# Fitting an antibody to a Rhodobacterales NADH dehydrogenase assembly factor

A site that mixes exposed strand backbone, nonpolar side chains and charged groups poses a chemical problem: a binder must cover the greasy surfaces while giving new partners to the polar groups it takes away from water. Here that site belongs to NADH dehydrogenase [ubiquinone] 1 alpha subcomplex assembly factor 3 from Rhodobacterales.

Target sequence, possibly a single domain: MEINEVSFNGQPPVDSYGPGFFRVSNIIHKGALFLTLKGSIDWTGLDDLAAIIENKDDYDVVFIGMGKEISPLPKAISNRLEKAGVPFEVMNSPSACRTYNVLLSEERRVGLAVLPI

The binder is an antibody Fv with a heavy chain (HC) and a light chain (LC).

Starting design: VH: EVQLQESGPSLVKPSQTLSLTCSVTGDSDKDDLWSWIRKFPGNKLEYMGYIDDDGDYYYHPSLKSRISITRDTSKNQYYLQLNSVTTEDTATYYCASGSELVWGAGTTVTVSS VL: DIVLTQSPATLSVTPGDSVSLSCRASQSFGKNLHWYQQKSHESPRLLIKYASELVSGIPSRFSGSGSGTDFTLSINSVETEDFGMYFCQQSLDVPLTFGGGTKLEIK

Modelled complex:
């Protein structure tokens, strides 16, 4: 068993991203990506708030990436997340990936829900 | 372990198309990025682009009008075409895989009359 | 694009010296930074991945540290086979980008 032990708690960082994909644990994920301490969770994007809400105990904050450019979260979505008690921050997807990786490396409990760029 | 080997001409005339082949051996079943990278005289490295296992591709904007990256999965090969070369395209060309890169051996291409 | 700036451009040392090579990023991006050695007429060889993970088969005199924007490759007690070019590379954002290199040479 070879583990180069930079990962605390075993939660994976984002390896890389480019147009239409995110790479995590050597696997390319086309489209949207949702990561928690459970790893990659099946997620189709912001039309699936149930996945974010159901996993809210896995993180102290989830970073929501809105794609290539910063874009506000639709009010209906933010209201539903707030009502469910989901702690979230909204940014563009590159910023979300970077922030997630930095805080994860500091052993913070963070989630990531990103739309492709 | 993935192993990569470039092949193609070492001399190309200006205005011609540079065509290179990357042959892939070893464990190639991973979901990965298959890249072309070049190193200019003076040691500057430039990422040219990739093709992935689904056939989706990316080209660096500075090359987008001239570059094509393609693959033949039946041969475990992927290819670089660079159109309309000039002497500024003289470089060592590498194929590479992944994000923490596994590099091919490299092939030096000189563009000269 | 994430721009990587390496310094110094050239490091002249005697075998047995300890050295540090710097790579600075234009924006913070965590630990998705890798270090390579390239000797004349050879392909780049991966030394350190993810800022600090020593690659299997690489001598323990090599080490890496840093995160965010400031990264360091350290070589304790340089050996004659260590002379050559050293590059950093970020893997988070496509296009992948490379530092300009540091040439490690004998004094």
């Amino acid at each position: 068993m070879e583990i180069n032990e930079v990962s605390f708690n075993g939660q994976p960082p984002v390896d890389s991203y480019g147009p239409g994909f995110f790479r995590v644990s050597n696997i390319i994920h086309k489209g949207a990506l949702f990561l928690t301490l459970k790893g990659s969770i099946d997620w189709t994007g912001l039309d699936d708030l149930a996945a974010i809400i159901e996993n809210k105990d896995d993180y102290d904050v989830v970073f929501i990436g809105m794609g290539k450019e910063i874009s506000p979260l639709p009010k209906a979505i933010s209201n539903r997340l707030e009502k469910a008690g989901v702690p979230f921050e909204v940014m563009n997807s590159p910023s979300a990936c970077r922030t997630y990786n930095v805080l994860l490396s500091e052993e913070r409990r963070v989630g990531l829900a990103v739309l492709p760029i | 372990e993935v192993q990569l080997q470039e092949s193609g001409p070492s001399l190309v005339k200006p205005s011609q198309t540079l065509s290179l082949t990357c042959s892939v051996t070893g464990d190639s079943d991973k979901d990965d990025l298959w890249s072309w990278i070049r190193k200019f005289p003076g040691n500057k490295l430039e990422y040219m682009g990739y093709i992935d296992d689904d056939g989706d591709y990316y080209y660096h904007p500075s090359l987008k009008s001239r570059i094509s990256i393609t693959r033949d999965t039946s041969k475990n090969q992927y290819y670089l075409q660079l159109n309309s070369v000039t002497t500024e395209d003289t470089a060592t060309y590498y194929c590479a895989s992944g994000s923490e890169l596994v590099w091919g051996a490299g092939t030096t291409v000189t563009v000269s009359s | 694009d994430i721009v990587l700036t390496q310094s110094p451009a050239t490091l002249s040392v005697t075998p047995g010296d300890s050295v540090s090579l710097s790579c600075r990023a234009s924006q913070s991006f965590g630990k998705n930074l890798h270090w390579y050695q390239q000797k004349s007429h050879e392909s780049p060889r991966l030394l350190i991945k993810y800022a600090s993970e020593l690659v299997s088969g690489i001598p323990s005199r090599f080490s890496g540290s840093g995160s965010g924007t400031d990264f360091t490759l350290s070589i304790n007690s340089v050996e004659t086979e260590d002379f050559g070019m050293y590059f950093c590379q970020q893997s988070l954002d496509v296009p992948l980008t490379f530092g300009g290199g540091t040439k490690l040479e004998i004094k």

Binder residues are labelled HC or LC, and numbering runs sequentially along each chain. All structures and binding effects described here come from computation, not from laboratory measurement. Each variant is built on and compared with the working design, the best one so far.

## LC Ser91 to Arg

LC Ser91, in CDR-L3, lightly brushes target Asp15 and Ser16. After mutation to Arg, the binder is predicted to hold the target far more loosely than the starting design does.

No reliable bound arrangement emerges. Arginine could in principle pair with the aspartate, but there is probably too little room for it. Serine stays.

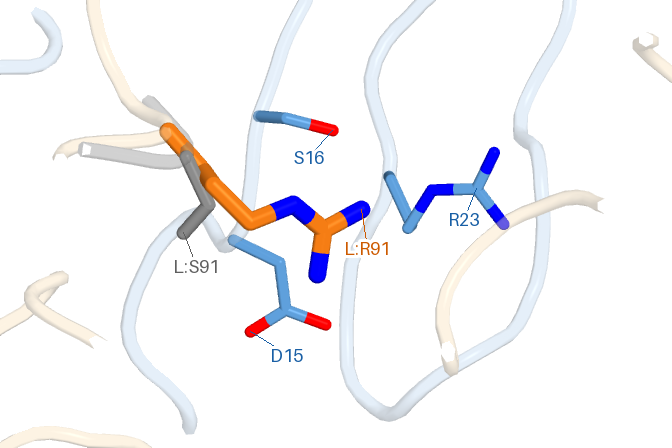
LC Ser91 to Arg, with the old side chain in gray, the new one in orange, and target Asp15, Ser16 and Arg23 in blue. Throughout, dashed lines are the polar contacts of just the one model drawn; the text follows the consensus of the predictions, so the two can differ.

## HC Tyr58 to Ala

HC Tyr58, in CDR-H2, rests against target Pro19. With Ala in its place, predicted binding rises.

Alanine still meets the proline, while LC Val94 shifts its packing from target Gly18 to Tyr17. Removing the large ring may let the neighbouring loops settle more comfortably. This variant becomes the working design.

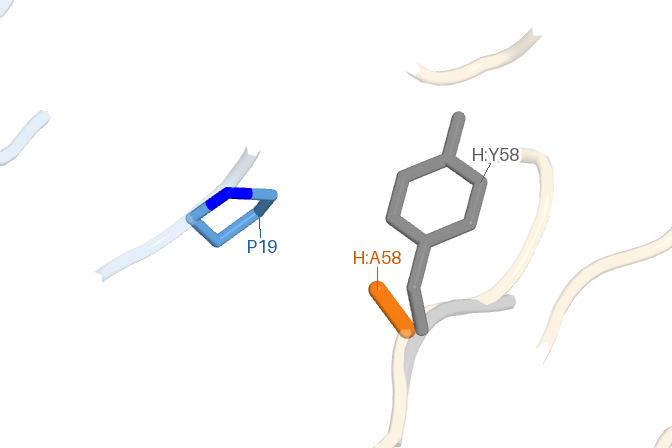
HC Tyr58 to Ala beside target Pro19.

## HC Asp56 to Arg

HC Asp56, in CDR-H2, forms a salt bridge with target Lys30. The Arg variant's computed binding is much weaker than that of the working design.

The complex cannot be modelled with confidence. Reversing the charge likely turns attraction to the lysine into repulsion, and it also adds bulk. Aspartate is kept.

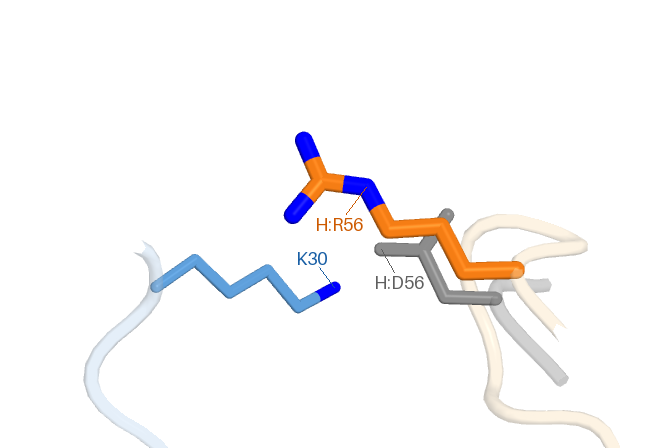
HC Asp56 to Arg near target Lys30.

## LC Ser91 to Gly

In the working design, LC Ser91 makes a backbone hydrogen bond to target Ser16. Relative to that design, Gly weakens the predicted association.

Glycine only grazes target Asp15 and Ser16. Elsewhere, HC Glu100 gains a salt bridge with target Arg23, but LC Gln27 loses its hydrogen bond to target Arg98. Glycine's flexibility may loosen a loop that serine holds in shape without crowding. The mutation is dropped.

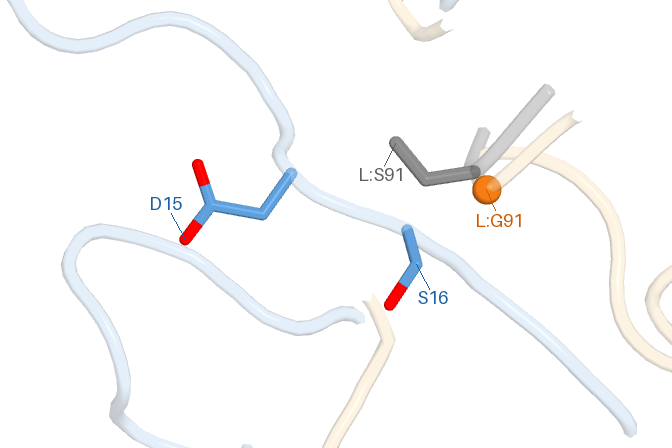
LC Ser91 to Gly with target Asp15 and Ser16.

## HC Leu33 to Phe and HC Asp52 to Asn

HC Leu33, in CDR-H1, lies against target Phe21 and Ile28, while HC Asp52, in CDR-H2, pairs with the charge of target Lys30. With Phe and Asn at these respective positions, modelled binding is far worse.

The binder has no dependable placement. The ring may overfill the nonpolar patch, and the neutral amide cannot form a salt bridge, but their effects cannot be separated here. Neither is adopted.

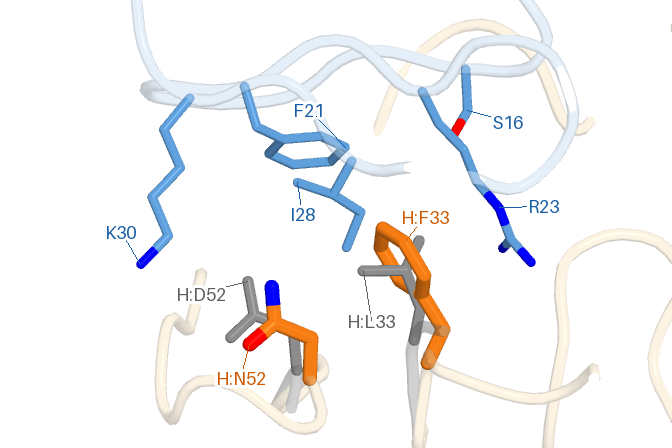
HC Leu33 to Phe and HC Asp52 to Asn among target Ser16, Phe21, Arg23, Ile28 and Lys30.

## LC Ser91 to Tyr

LC Ser91 has its backbone hydrogen bond to target Ser16. If Tyr is built in here, the target is expected to find the binder a much looser partner.

The new contacts cannot be assigned reliably. Tyrosine and arginine differ in chemistry but are both large, so crowding is a plausible common cause. Serine remains.

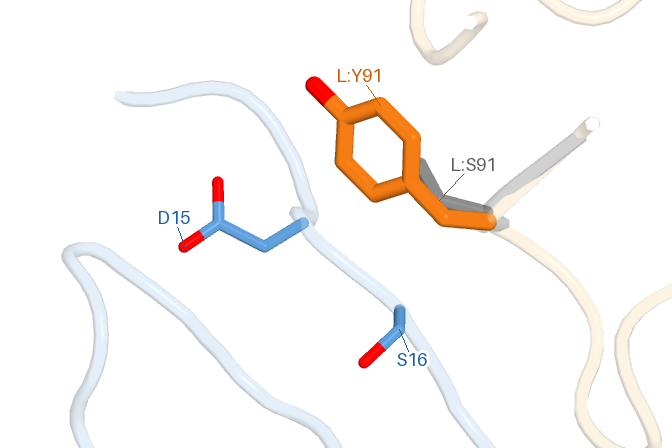
LC Ser91 to Tyr next to target Asp15 and Ser16.

## LC Asn32 to Trp

LC Asn32, in CDR-L1, hydrogen-bonds to the backbone of target Val14 and Asp15. After mutation to Trp, the binder's predicted grip is far looser than the working design's.

No convincing complex results. A compact amide can both donate and accept hydrogen bonds, which suits exposed backbone, and a bulky indole probably cannot reproduce that geometry. Asparagine is retained.

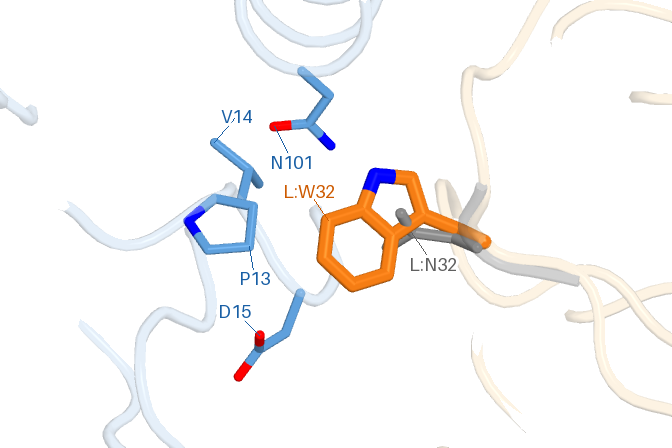
LC Asn32 to Trp, laid onto the earlier design's pose, with target Pro13, Val14, Asp15 and Asn101.

## HC Leu33 to Ala

HC Leu33 covers the patch formed by target Phe21 and Ile28. Given Ala here, computed binding drops sharply.

The binding geometry becomes uncertain. A methyl group is probably too short to reach across this patch, so the trimming that helps at HC position 58 does not transfer. Leucine stays.

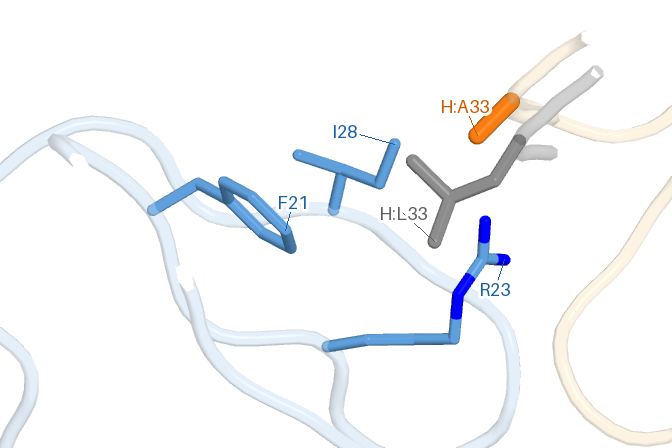
HC Leu33 to Ala facing target Phe21, Arg23 and Ile28.

## HC Asp31 to Asn and LC Asp93 to Glu

HC Asp31, in CDR-H1, leans on target Ile28, and LC Asp93, in CDR-L3, on target Tyr17. For the variant carrying Asn and Glu respectively, predicted binding is stronger than that of the working design.

HC Asn31 keeps the same packing. LC Glu93 stays against target Tyr17 and adds a hydrogen bond to it, perhaps through its longer reach, although this variant alone cannot assign the credit. Both mutations are carried forward.

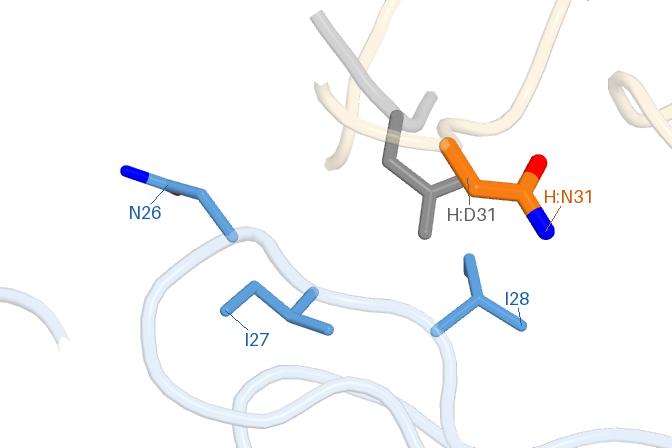
HC Asp31 to Asn alongside target Asn26, Ile27 and Ile28.

## HC Gly98 to Asp

HC Gly98, in CDR-H3, makes only glancing contact with target Arg23. Relative to the working design, Asp strengthens the modelled association.

Aspartate also scarcely reaches the arginine, and HC Ser99 loses its hydrogen bond to target Ser16, so the contacts do not explain the gain. Replacing glycine might steady the loop. The mutation joins the working design.

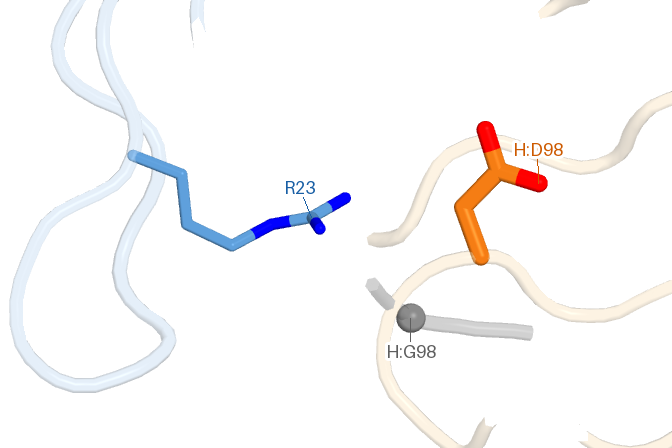
HC Gly98 to Asp near target Arg23.

## LC Gln27 to Ala

LC Gln27, in CDR-L1, lies along target Arg98 and hydrogen-bonds to it. With Ala there, predicted binding is essentially unaffected.

Alanine retains just a trace of that contact. The hydrogen bond may be worth little because water can replace it. The working design keeps glutamine.

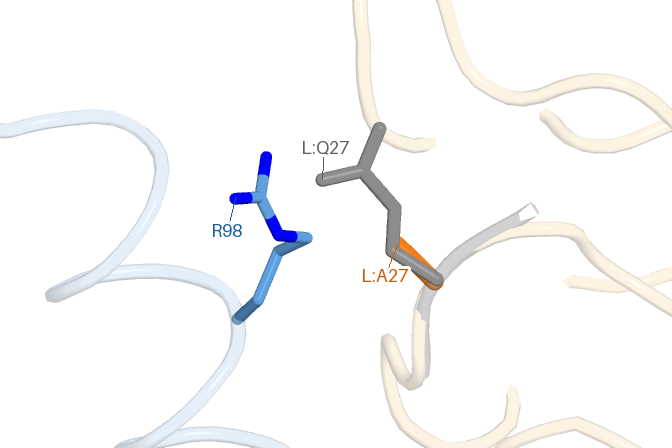
LC Gln27 to Ala beside target Arg98.

## LC Ser91 to Gly and LC Glu93 to Leu

In the current model, LC Ser91 skims target Asp15 and Ser16. LC Glu93 packs against and hydrogen-bonds to target Tyr17, and now also forms a salt bridge with target Arg98. If Gly and Leu replace them respectively, the target is predicted to find a far looser partner.

No trustworthy bound structure emerges. Glycine alone is less damaging in an earlier design, which suggests an added cost from losing glutamate's polar contacts, though leucine is not tested separately. Both mutations are discarded.

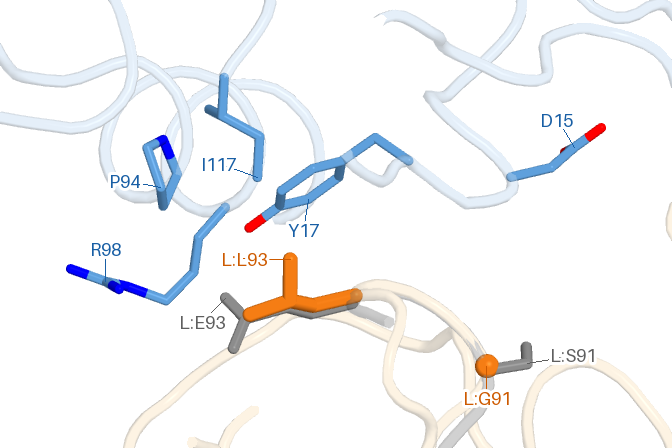
LC Ser91 to Gly and LC Glu93 to Leu with target Asp15, Tyr17, Pro94, Arg98 and Ile117.

## LC Gln27 to Tyr

LC Gln27 offers target Arg98 both packing and a hydrogen bond. After mutation to Tyr, the binder is expected to hold on about as tightly as the working design does.

Tyrosine rests against the arginine without the hydrogen bond. Since small and large replacements fare alike, this position probably contributes little. Glutamine stays.

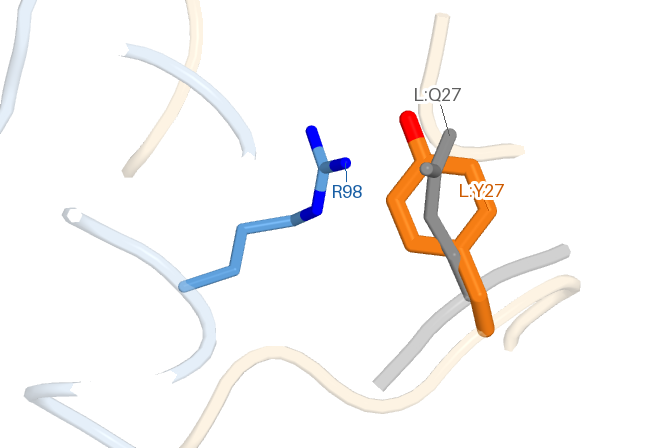
LC Gln27 to Tyr beside target Arg98.

## HC Asp98 to Asn

HC Asp98 sits just within reach of target Arg23. Given Asn instead, computed binding stays roughly level.

Asparagine hydrogen-bonds to target Ser16, and LC Ser91 regains its backbone hydrogen bond to that residue. Negative charge therefore seems unnecessary here: the new bonds may compensate, or either side chain may restrain the loop better than glycine. Aspartate is kept.

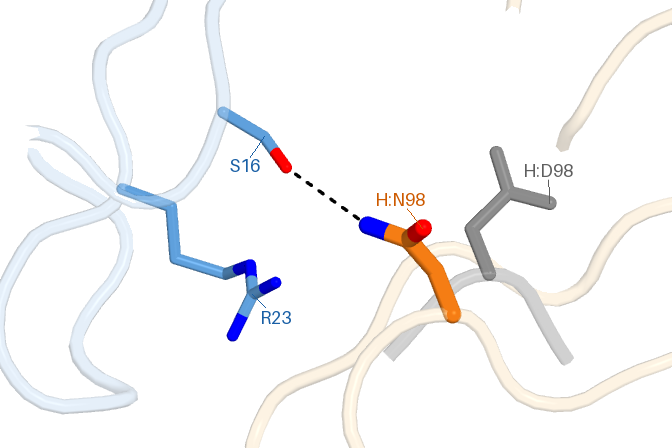
HC Asp98 to Asn with target Ser16 and Arg23.

## LC Leu92 to Ile

LC Leu92, in CDR-L3, nestles against target Val14, Tyr17 and Arg98, and its backbone hydrogen-bonds to that of the tyrosine. The Ile variant's predicted binding is stronger than that of the working design.

Isoleucine preserves the backbone bond and the packing with target Val14 and Tyr17, but not Arg98. Also lost are HC Asp32's salt bridge with target Arg23, LC Gln27's hydrogen bond to target Arg98, and LC Val94's intermittent contact with target Gly18. These losses do not account for a gain. Isoleucine branches close to the backbone and may favor the extended shape needed for strand pairing. It enters the working design.

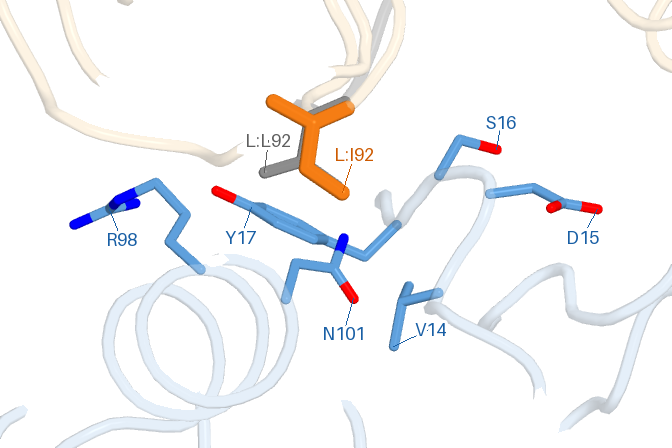
LC Leu92 to Ile among target Val14, Asp15, Ser16, Tyr17, Arg98 and Asn101.

## HC Asn31 to Asp

HC Asn31 touches target Ile28, and Asp restores the starting residue. Relative to the working design, this hardly alters the predicted association.

Aspartate packs against target Ile27 and Ile28, hydrogen-bonds to the latter's backbone, and pairs its own backbone with that of target Asn26. HC Lys30 also meets target Asn26. The extra contacts bring no evident benefit, and the reversal suggests that LC Glu93 drives the earlier paired gain. Asparagine remains.

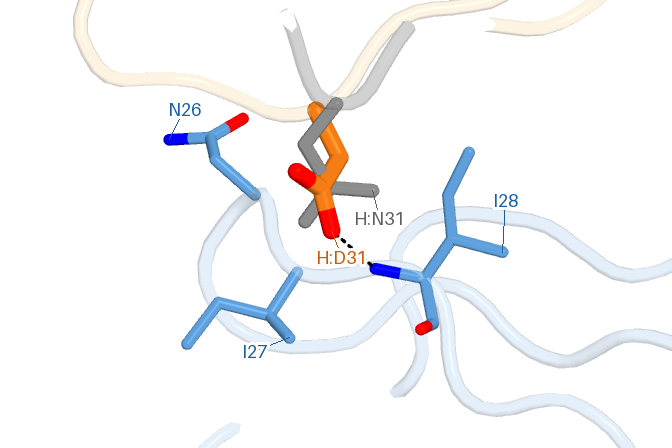
HC Asn31 to Asp alongside target Asn26, Ile27 and Ile28.

## LC Ile92 to Asp

LC Ile92 sits against target Val14 and Tyr17 and pairs with the tyrosine's backbone. If Asp is introduced, the target is expected to find a much looser partner.

The binder can no longer be placed with confidence. A carboxylate is costly to strip of water and probably suits this nonpolar surface poorly. Isoleucine is retained.

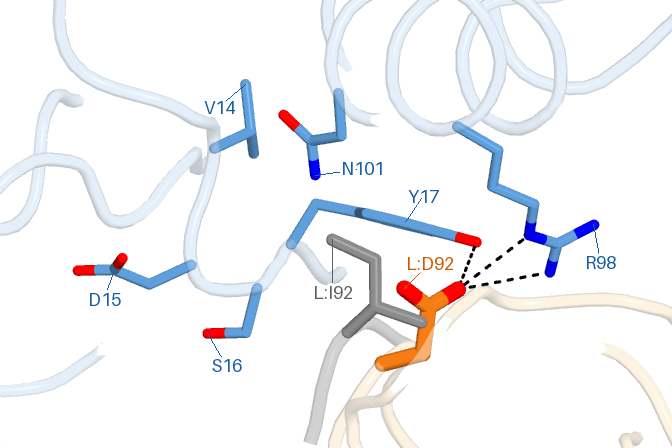
LC Ile92 to Asp among target Val14, Asp15, Ser16, Tyr17, Arg98 and Asn101.

## HC Val102 to Asp

HC Val102, in CDR-H3, has no persistent contact with the target. With Asp there, modelled binding is about the same.

Aspartate finds no lasting partner either, so the position likely lies outside the functional interface. Valine stays.

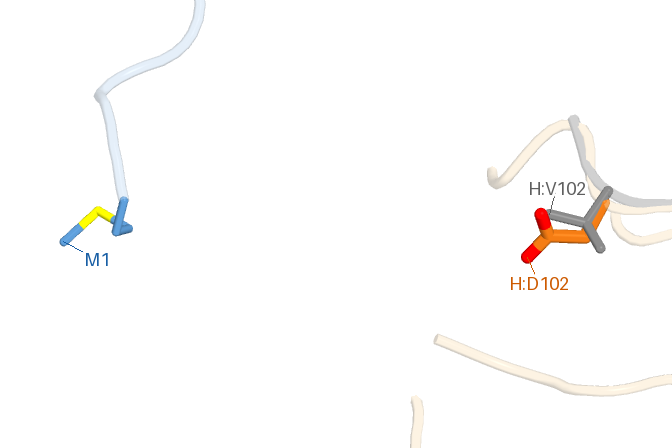
HC Val102 to Asp with target Met1.

## The resulting design

The best design overall carries HC Asp31 to Asn, HC Tyr58 to Ala, HC Gly98 to Asp, LC Leu92 to Ile and LC Asp93 to Glu. It is predicted to bind far better than the starting design, and its interface is modelled with confidence.

Final design: VH: EVQLQESGPSLVKPSQTLSLTCSVTGDSDKNDLWSWIRKFPGNKLEYMGYIDDDGDYAYHPSLKSRISITRDTSKNQYYLQLNSVTTEDTATYYCASDSELVWGAGTTVTVSS VL: DIVLTQSPATLSVTPGDSVSLSCRASQSFGKNLHWYQQKSHESPRLLIKYASELVSGIPSRFSGSGSGTDFTLSINSVETEDFGMYFCQQSIEVPLTFGGGTKLEIK

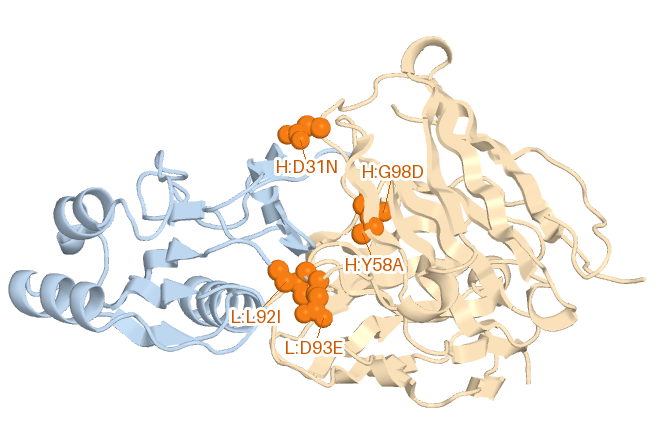
The whole final complex, with the target in pale blue, the binder in pale orange, and side chains that differ from the start as orange spheres.

## What this target wants from a binder

The predictions favor a CDR-L3 that pairs with the backbone of target Tyr17 through LC Ile92 and LC Val94. LC position 92 does best with a branched nonpolar side chain against target Val14 and Tyr17, and glutamate appears to suit LC position 93 by reaching target Tyr17 and Arg98. Nearby, compact polar residues are preferred: LC Ser91, and LC Asn32 against the target backbone.

On the heavy chain, the models favor the medium-sized HC Leu33 over target Phe21 and Ile28, with the untested HC Tyr50 also meeting that phenylalanine. HC Asp52, HC Asp54 and HC Asp56 surround target Lys30 with negative charge, although only HC Asp56 is mutated alone. Alanine suits HC position 58 beside target Pro19, and Asp or Asn suits HC position 98. LC position 27 and HC positions 31 and 102 tolerate the replacements tried.

The predictions argue against bulk at LC positions 32 and 91, glycine at LC position 91, an acid at LC position 92, shrinking HC Leu33, and positive charge at HC position 56 facing target Lys30.